# Side-chain recognition at a 3-keto-disaccharide hydrolase domain

A loop tryptophan offers its broad indole ring at the edge of a site rich in charged side chains. The site belongs to the target, a 3-keto-disaccharide hydrolase domain-containing protein from the PVC group of bacteria, against which variants of a 92-residue minibinder were compared. All structures and effects on binding were computed by prediction, and none was measured.

Target sequence: MYIRTFLSLSFVSLSLGHSPVCAVESAEWISLFDGKSLAGWTPAKENQGSCRVEDGTLVLGGGDRCHLFYTGEVGNHDFKNFQLKLKVMTKPNANSGVYVHVKYQETGWPDSGYEVQVNNSHEDWRKTGSIYGIQDIKESPAQDNEWFEYLITVDGKKITVEVDGKVINEFTETGEMPHLKDSPERKLSSGTIALQAHDPGSTVYYKDIEIKLLP

Starting binder: DEEFKKFFKENLKKQFPDLSEESAEEVWEMFKDDRDMKEFRERLEDIIEEGEENGKGLDDEVQEELQELTEKVGKRMMARYKYYKRKQKLQQ

The two are predicted to dock like this:
Amino acid sequence: MYIRTFLSLSFVSLSLGHSPVCAVESAEWISLFDGKSLAGWTPAKENQGSCRVEDGTLVLGGGDRCHLFYTGEVGNHDFKNFQLKLKVMTKPNANSGVYVHVKYQETGWPDSGYEVQVNNSHEDWRKTGSIYGIQDIKESPAQDNEWFEYLITVDGKKITVEVDGKVINEFTETGEMPHLKDSPERKLSSGTIALQAHDPGSTVYYKDIEIKLLP
Amino acid sequence: DEEFKKFFKENLKKQFPDLSEESAEEVWEMFKDDRDMKEFRERLEDIIEEGEENGKGLDDEVQEELQELTEKVGKRMMARYKYYKRKQKLQQ
């Protein structure tokens, strides 16, 4: 029984080695948001009322600056290579952002990792899909008051940003990025995810937040 | 830069006529080193520089773009200022 069971698993379910084979390489999508609470998410220590859950969505806005960091158990909230998928809806004139490889920070604008901008009609010229302040998009591929899907892939030194299935930005970090002189933590390494509540005039909704870990 | 500070405060007071000089100074002190203030300044400079490179200088189109940006930023900074002032009152 024992030997046959192991052989059966070895030849049937795991015989492809990688099989679920595909499972390792195509790893399953894991939810980071339960749709009900901030469980697994820790706001910064400023303006925490700007980060809340309403009607199955994470709501970032209605108060001043606060960043909401993933601090839950998935990947021990320390992600290196991954695909991050989430749905986003902006109200008019709203600003927000999705940080990757970020470290928890108690106040201010996060100094670490990179920000994938959310901005469809805010006055900042850097629009949705920008690697904020590094490689920017001037025209948003998305509209206010409509859900769009972000797919953000971080693999090695590359960030790829897709909006509704279309690649809109591809950024490759080199060893001598000019910005590192003044912003040494603005780099790819590993870290968590954060969502930005920008200011009282910005309201952005997030849902269906899922991550797929890559080797 | 003292010129940018003066520009910001004067436009904020024009935009919000009931705002005192003391309150305008508080807004400046609160946000002078904030990322959004730095981006605002840089964007103004870029718009002016682009107008000069295109041979337009400060024509009506460039001035309208500068005014529109300045008004949007002023409205946003005031919303942030009012939020902090209300928060301060609740803590007292």

In the starting model, binder helix 3 and the preceding loop faced target Arg65, Trp109, Glu115, Trp125, Arg126 and Tyr132. Helix 4 ran past target Asp64, Glu123, Asp199 and Pro200. Each variant was made from, and compared with, the working design, meaning the best binder up to that point.

## 1. R35M+E39Q

Binder Arg35 lay against target Trp109 and Tyr132 and formed a salt bridge with Glu115, while binder Glu39 paired with target Arg126. With both replaced, predicted binding was far weaker. No reliable pose emerged. Lost charge pairing was a plausible cause, but the effects of the mutations could not be separated.

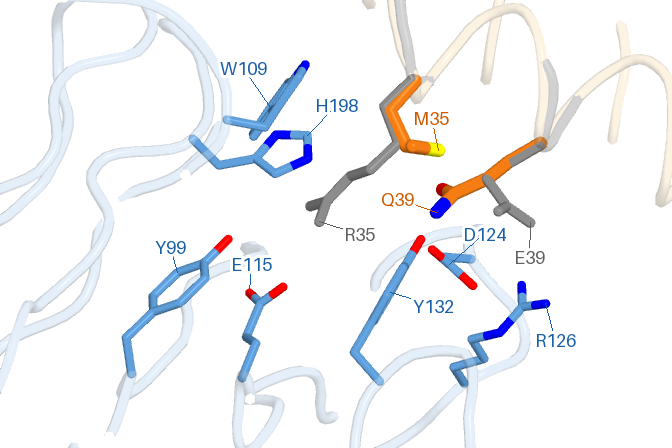
R35M+E39Q is overlaid on the earlier pose near target Trp109, Glu115 and Arg126, with old side chains gray, new ones orange and target residues blue. Here and below, any dashes link polar atoms that lie close in one sampled model; the text counts only contacts that most of the models share.

## 2. Y83F

Tyr83, on binder helix 4, rested against target Asn47, Gly63, Asp64 and Pro200. Removing its hydroxyl was computed to be favorable, and Y83F entered the working design. Phe83 retained the contacts with Gly63, Asp64 and Pro200. A less polar ring may have suited this glycine and proline surface, although no new contact explained the gain.

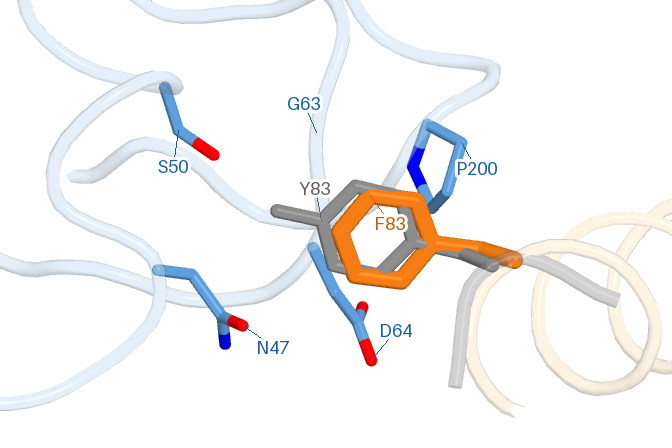
Y83F is shown beside target Asn47, Gly63, Asp64 and Pro200.

## 3. R35Y

Tyrosine replaced binder Arg35, the partner of target Trp109, Tyr132 and Glu115. The mutation was predicted to be highly deleterious, and the binder could not be placed with confidence. A rigid, neutral ring presumably could not reproduce arginine's combination of flexible reach and positive charge.

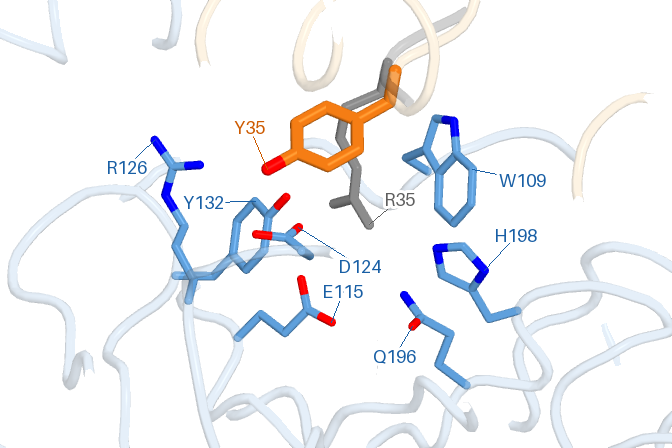
R35Y is overlaid on the earlier pose among target Trp109, Glu115 and Tyr132.

## 4. R43Q+A79L

Binder Arg43, on helix 3, leaned on target Trp125, and binder Ala79, on helix 4, grazed target Pro200. The variant was predicted to bind far worse and had no dependable pose. Leucine may have crowded the proline, though this pair alone could not show which mutation was responsible.

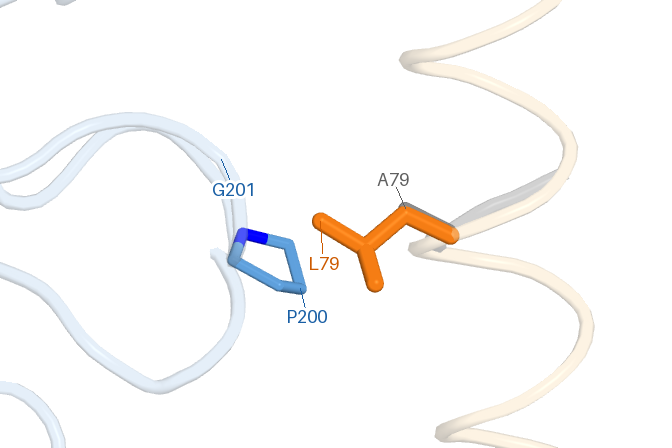
A79L is superimposed on the earlier pose beside target Pro200 and Gly201.

## 5. V73N+R80Y

On binder helix 4, Val73 touched target Glu123. Binder Arg80 formed a salt bridge with target Asp64 and contacted Asp199, close to the like charge of Arg65. Changing both was computed to be strongly unfavorable. The binding mode became uncertain, perhaps because the aspartates lost a positive partner, although Asn73 could also have contributed.

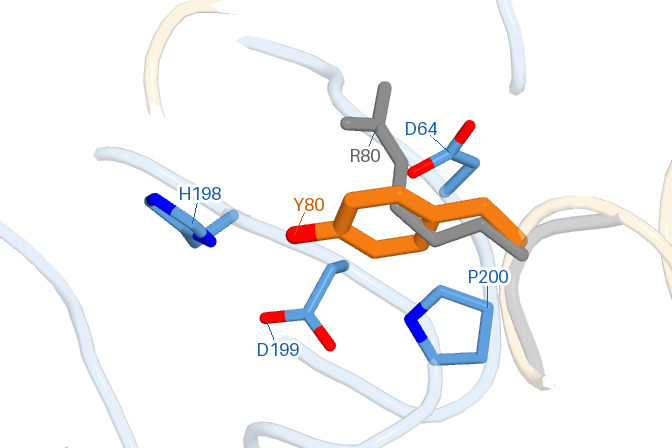
R80Y is overlaid on the earlier pose near target Asp64 and Asp199.

## 6. R43Q

Binder Arg43, which lay against target Trp125, was now mutated alone. The change was predicted to be neutral and was not kept. Gln43 still met Trp125, suggesting that this contact needed no positive charge, while elsewhere binder Tyr84 lost its hydrogen bond and packing with target Asp64. By inference, the damage in variant 4 came from A79L, alone or in combination.

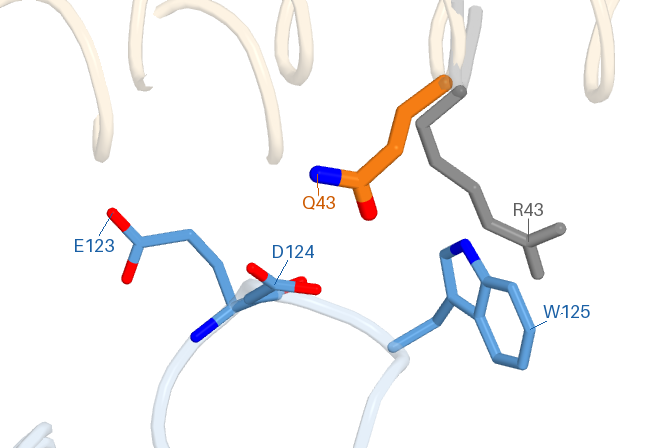
R43Q is shown with target Glu123, Asp124 and Trp125.

## 7. D34S

Asp34, in the binder loop before helix 3, formed a salt bridge with target Arg65. Serine there was predicted to be severely damaging, and no convincing complex was obtained. Its short, uncharged side chain could not maintain the ion pair, which probably helped to position the loop.

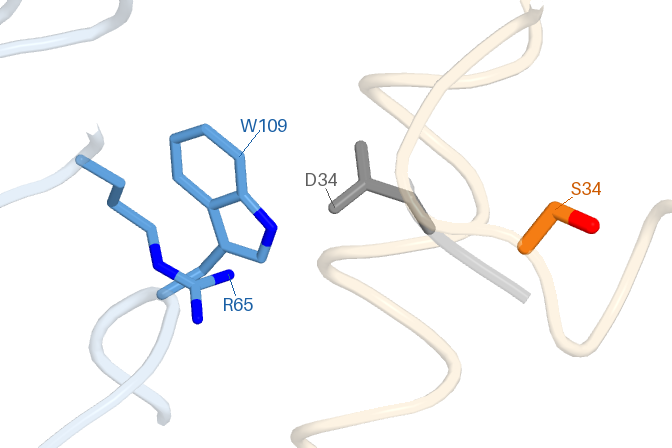
D34S appears beside target Arg65 and Trp109.

## 8. R80N+F83L

Binder Arg80 contacted target Asp64 and Asp199, and binder Phe83, a helical turn away, covered target Gly63, Asp64 and Pro200. Predicted binding was much weaker for the double mutant, whose pose was unresolved. It lacked both a positive charge and a flat ring near Asp64, and either loss might have mattered.

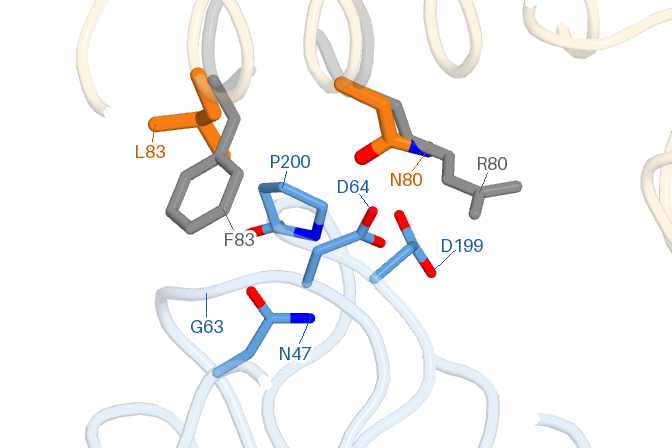
R80N+F83L is laid over the earlier pose near target Gly63, Asp64, Asp199 and Pro200.

## 9. E61D

Glu61, on binder helix 4, had no persistent contact with the target. Shortening it was predicted to be tolerated, with essentially no change, and the working design kept glutamate. Asp61 likewise found no steady partner, as expected of a conservative mutation outside the interface.

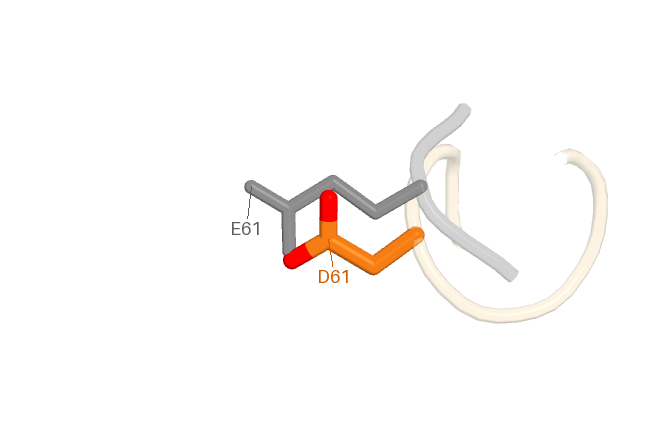
E61D is shown with no target residue near enough to be drawn.

## 10. R80D

This mutation reversed the charge of binder Arg80, which sat by target Asp64, Asp199 and Arg65. It was computed to be highly unfavorable and left no trustworthy pose. Here position 80 alone was responsible. Facing the aspartates with a short acid probably cost more than any attraction to Arg65 could repay.

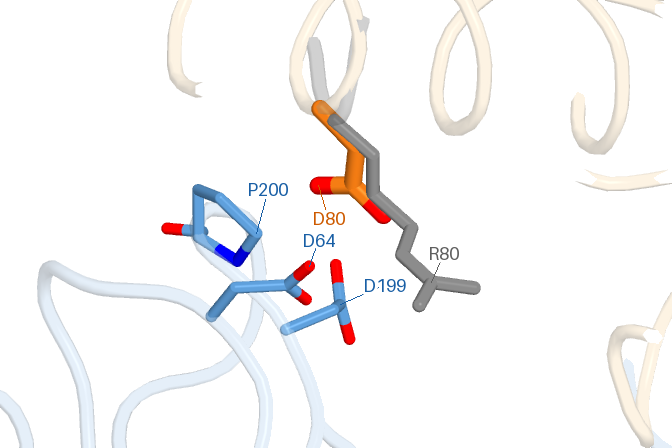
R80D is overlaid on the earlier pose beside target Asp64, Asp199 and Pro200.

## 11. R35M+V73D

Binder Arg35 engaged target Trp109, Tyr132 and Glu115, while binder Val73 adjoined target Glu123. The variant was predicted to bind much worse, with no well-defined placement. Methionine could not form the salt bridge to Glu115, and Asp73 may have added repulsion from Glu123.

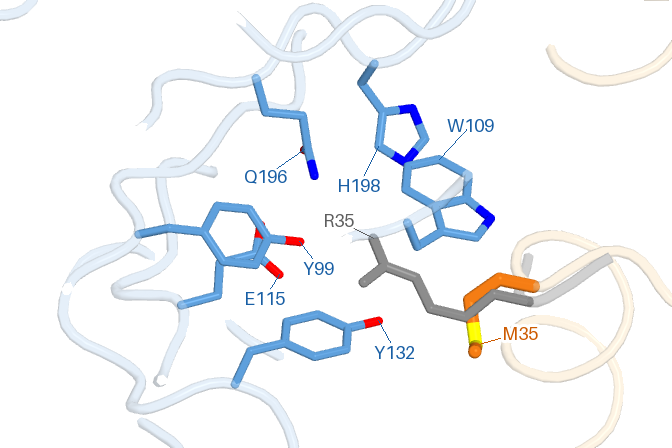
R35M is superimposed on the earlier pose among target Trp109, Glu115 and Tyr132.

## 12. E39N+R43Q

On binder helix 3, Glu39 paired with target Arg126, and binder Arg43 rested on target Trp125. Replacing both with amides was predicted to be beneficial, and the pair joined Y83F in the working design.

Asn39 gave up the salt bridge and hydrogen-bonded to target Tyr132. Gln43 stayed against Trp125 and gained a hydrogen bond to the backbone of target Glu123. Amides can both donate and accept hydrogen bonds, which may have suited this stretch of mixed charge. Since R43Q alone had been neutral, the gain appeared to need E39N, either by itself or together with Gln43.

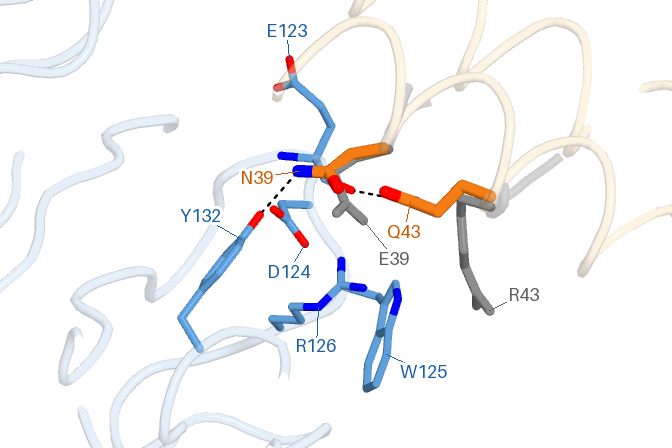
E39N+R43Q is shown with target Glu123, Trp125, Arg126 and Tyr132.

## 13. R76A+F83M

Binder Arg76, on helix 4, formed salt bridges with target Glu123 and Asp199 and hydrogen bonds with His122 and the Asn93 backbone. Binder Phe83 lay on target Asn47, Gly63, Asp64 and Pro200. Together, the mutations were predicted to be strongly deleterious. Ala76 only brushed Asp199, and Met83 kept just Gly63 and Pro200. Loss of the arginine's polar network offered a likely explanation, but reduced packing at position 83 could have shared the blame.

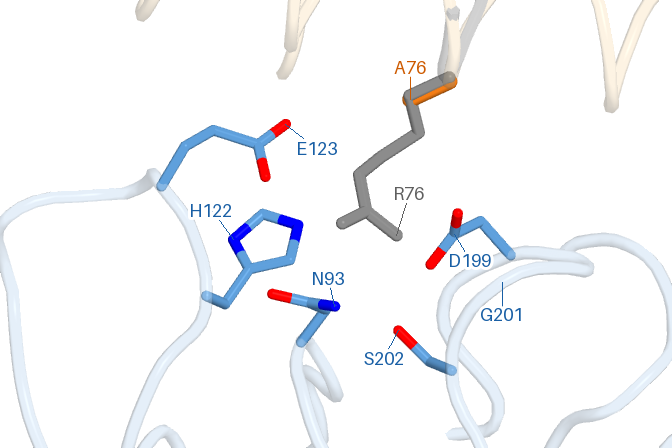
R76A appears among target Asn93, His122, Glu123 and Asp199.

## 14. Q43E+R80E

Binder Gln43 contacted target Trp125 and the Glu123 backbone, and binder Arg80 met target Asp64, Asp199 and Pro200. With glutamate at both positions, predicted binding was far weaker and no credible pose remained. Repulsion from the acidic loops would agree with the R80D result, although the share due to Q43E was unknown.

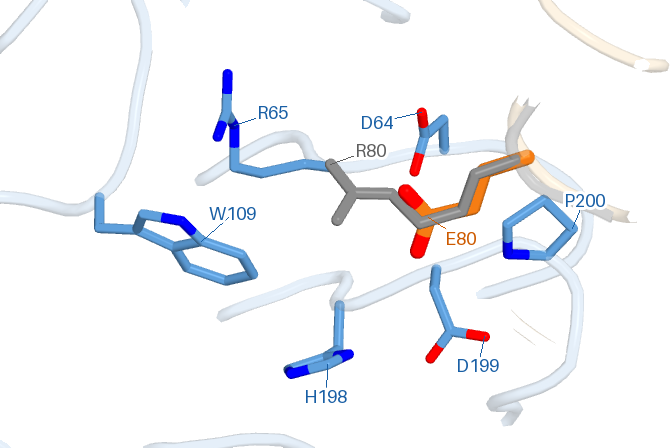
R80E is overlaid on the earlier pose near target Asp64, Arg65 and Asp199.

## 15. R35M

Binder Arg35, still against target Trp109, Tyr132 and Glu115, became methionine with no accompanying mutation. This variant was predicted to bind worse. Met35 held on to Trp109 but lost Tyr132 and the Glu115 salt bridge, and binder Asp36 lost its hydrogen bond to target His198. A flexible nonpolar chain apparently supplied only part of what arginine did.

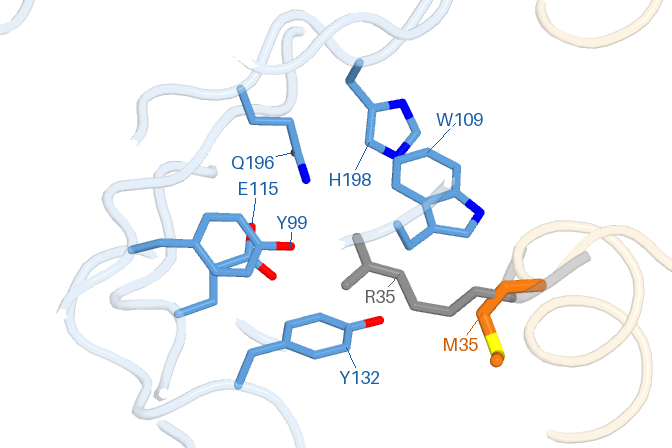
R35M is shown with target Trp109, Glu115, Tyr132 and His198.

## 16. R35I+K87T

Binder Arg35 reached past target Trp109 and Tyr132 to Glu115, and binder Lys87, on helix 4, hydrogen-bonded to target Asn47. Mutating both was predicted to be very damaging, and the binder's position became uncertain. Branched, uncharged isoleucine may have fitted poorly among the rings, and threonine may have been too short to reach Asn47.

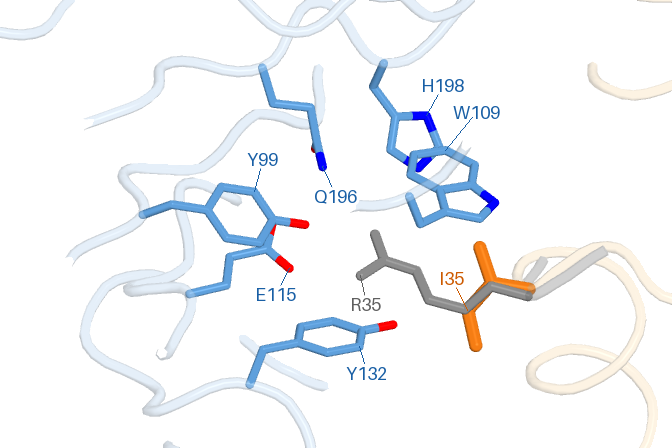
R35I is laid over the earlier pose near target Trp109, Glu115 and Tyr132.

## 17. R35Y

Tyrosine again replaced binder Arg35 at target Trp109, Tyr132 and Glu115, now in a binder carrying Asn39 and Gln43. The mutation was computed to be strongly unfavorable, again without a reliable pose. The altered helix 3 evidently did not make a neutral ring an adequate substitute for arginine.

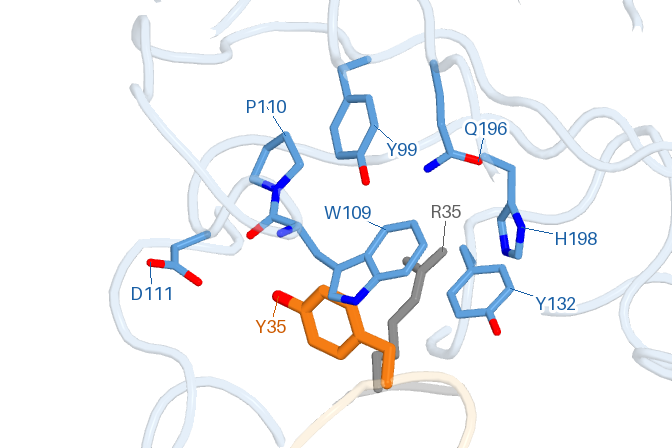
R35Y is overlaid on the earlier pose beside target Tyr99, Trp109 and Tyr132.

## The resulting design

The best design was variant 12, which carried E39N+R43Q+Y83F and was predicted to bind far better than the starting binder, with a confidently modelled interface.

Final binder: DEEFKKFFKENLKKQFPDLSEESAEEVWEMFKDDRDMKNFREQLEDIIEEGEENGKGLDDEVQEELQELTEKVGKRMMARYKFYKRKQKLQQ

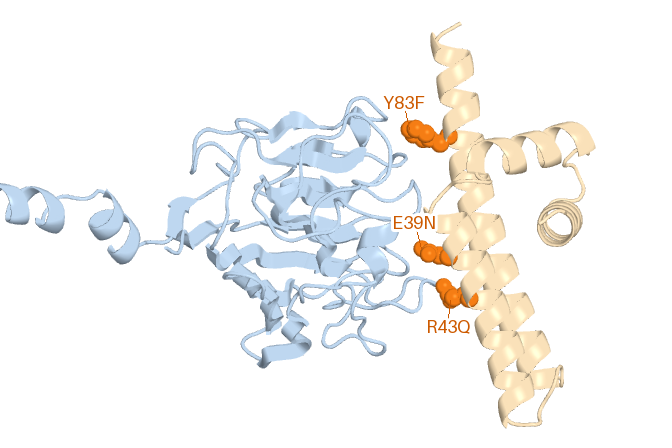
The whole final complex is shown with the target pale blue, the binder pale orange and the side chains that differ from the start as orange spheres.

## What the target wants from a binder

The predictions favored long, positive side chains facing the target's acids. Binder Arg35 paired with target Glu115 while lying against Trp109 and Tyr132, and binder Arg80 paired with target Asp64. Binder Arg76 bridged target Glu123 and Asp199, though it was never mutated alone. Opposite target Arg65, the preference was for an acid, binder Asp34.

Around these charge pairs, the models preferred phenylalanine at binder position 83, over target Gly63 and Pro200. They also favored the combination of neutral amides at positions 39 and 43, hydrogen-bonded to target Tyr132 and the Glu123 backbone.

The predictions argued against methionine or tyrosine at binder position 35, serine at 34 and an acid at 80. Extra bulk at 79 and polar replacements for Val73 were also suspect, but that evidence came only from double mutants.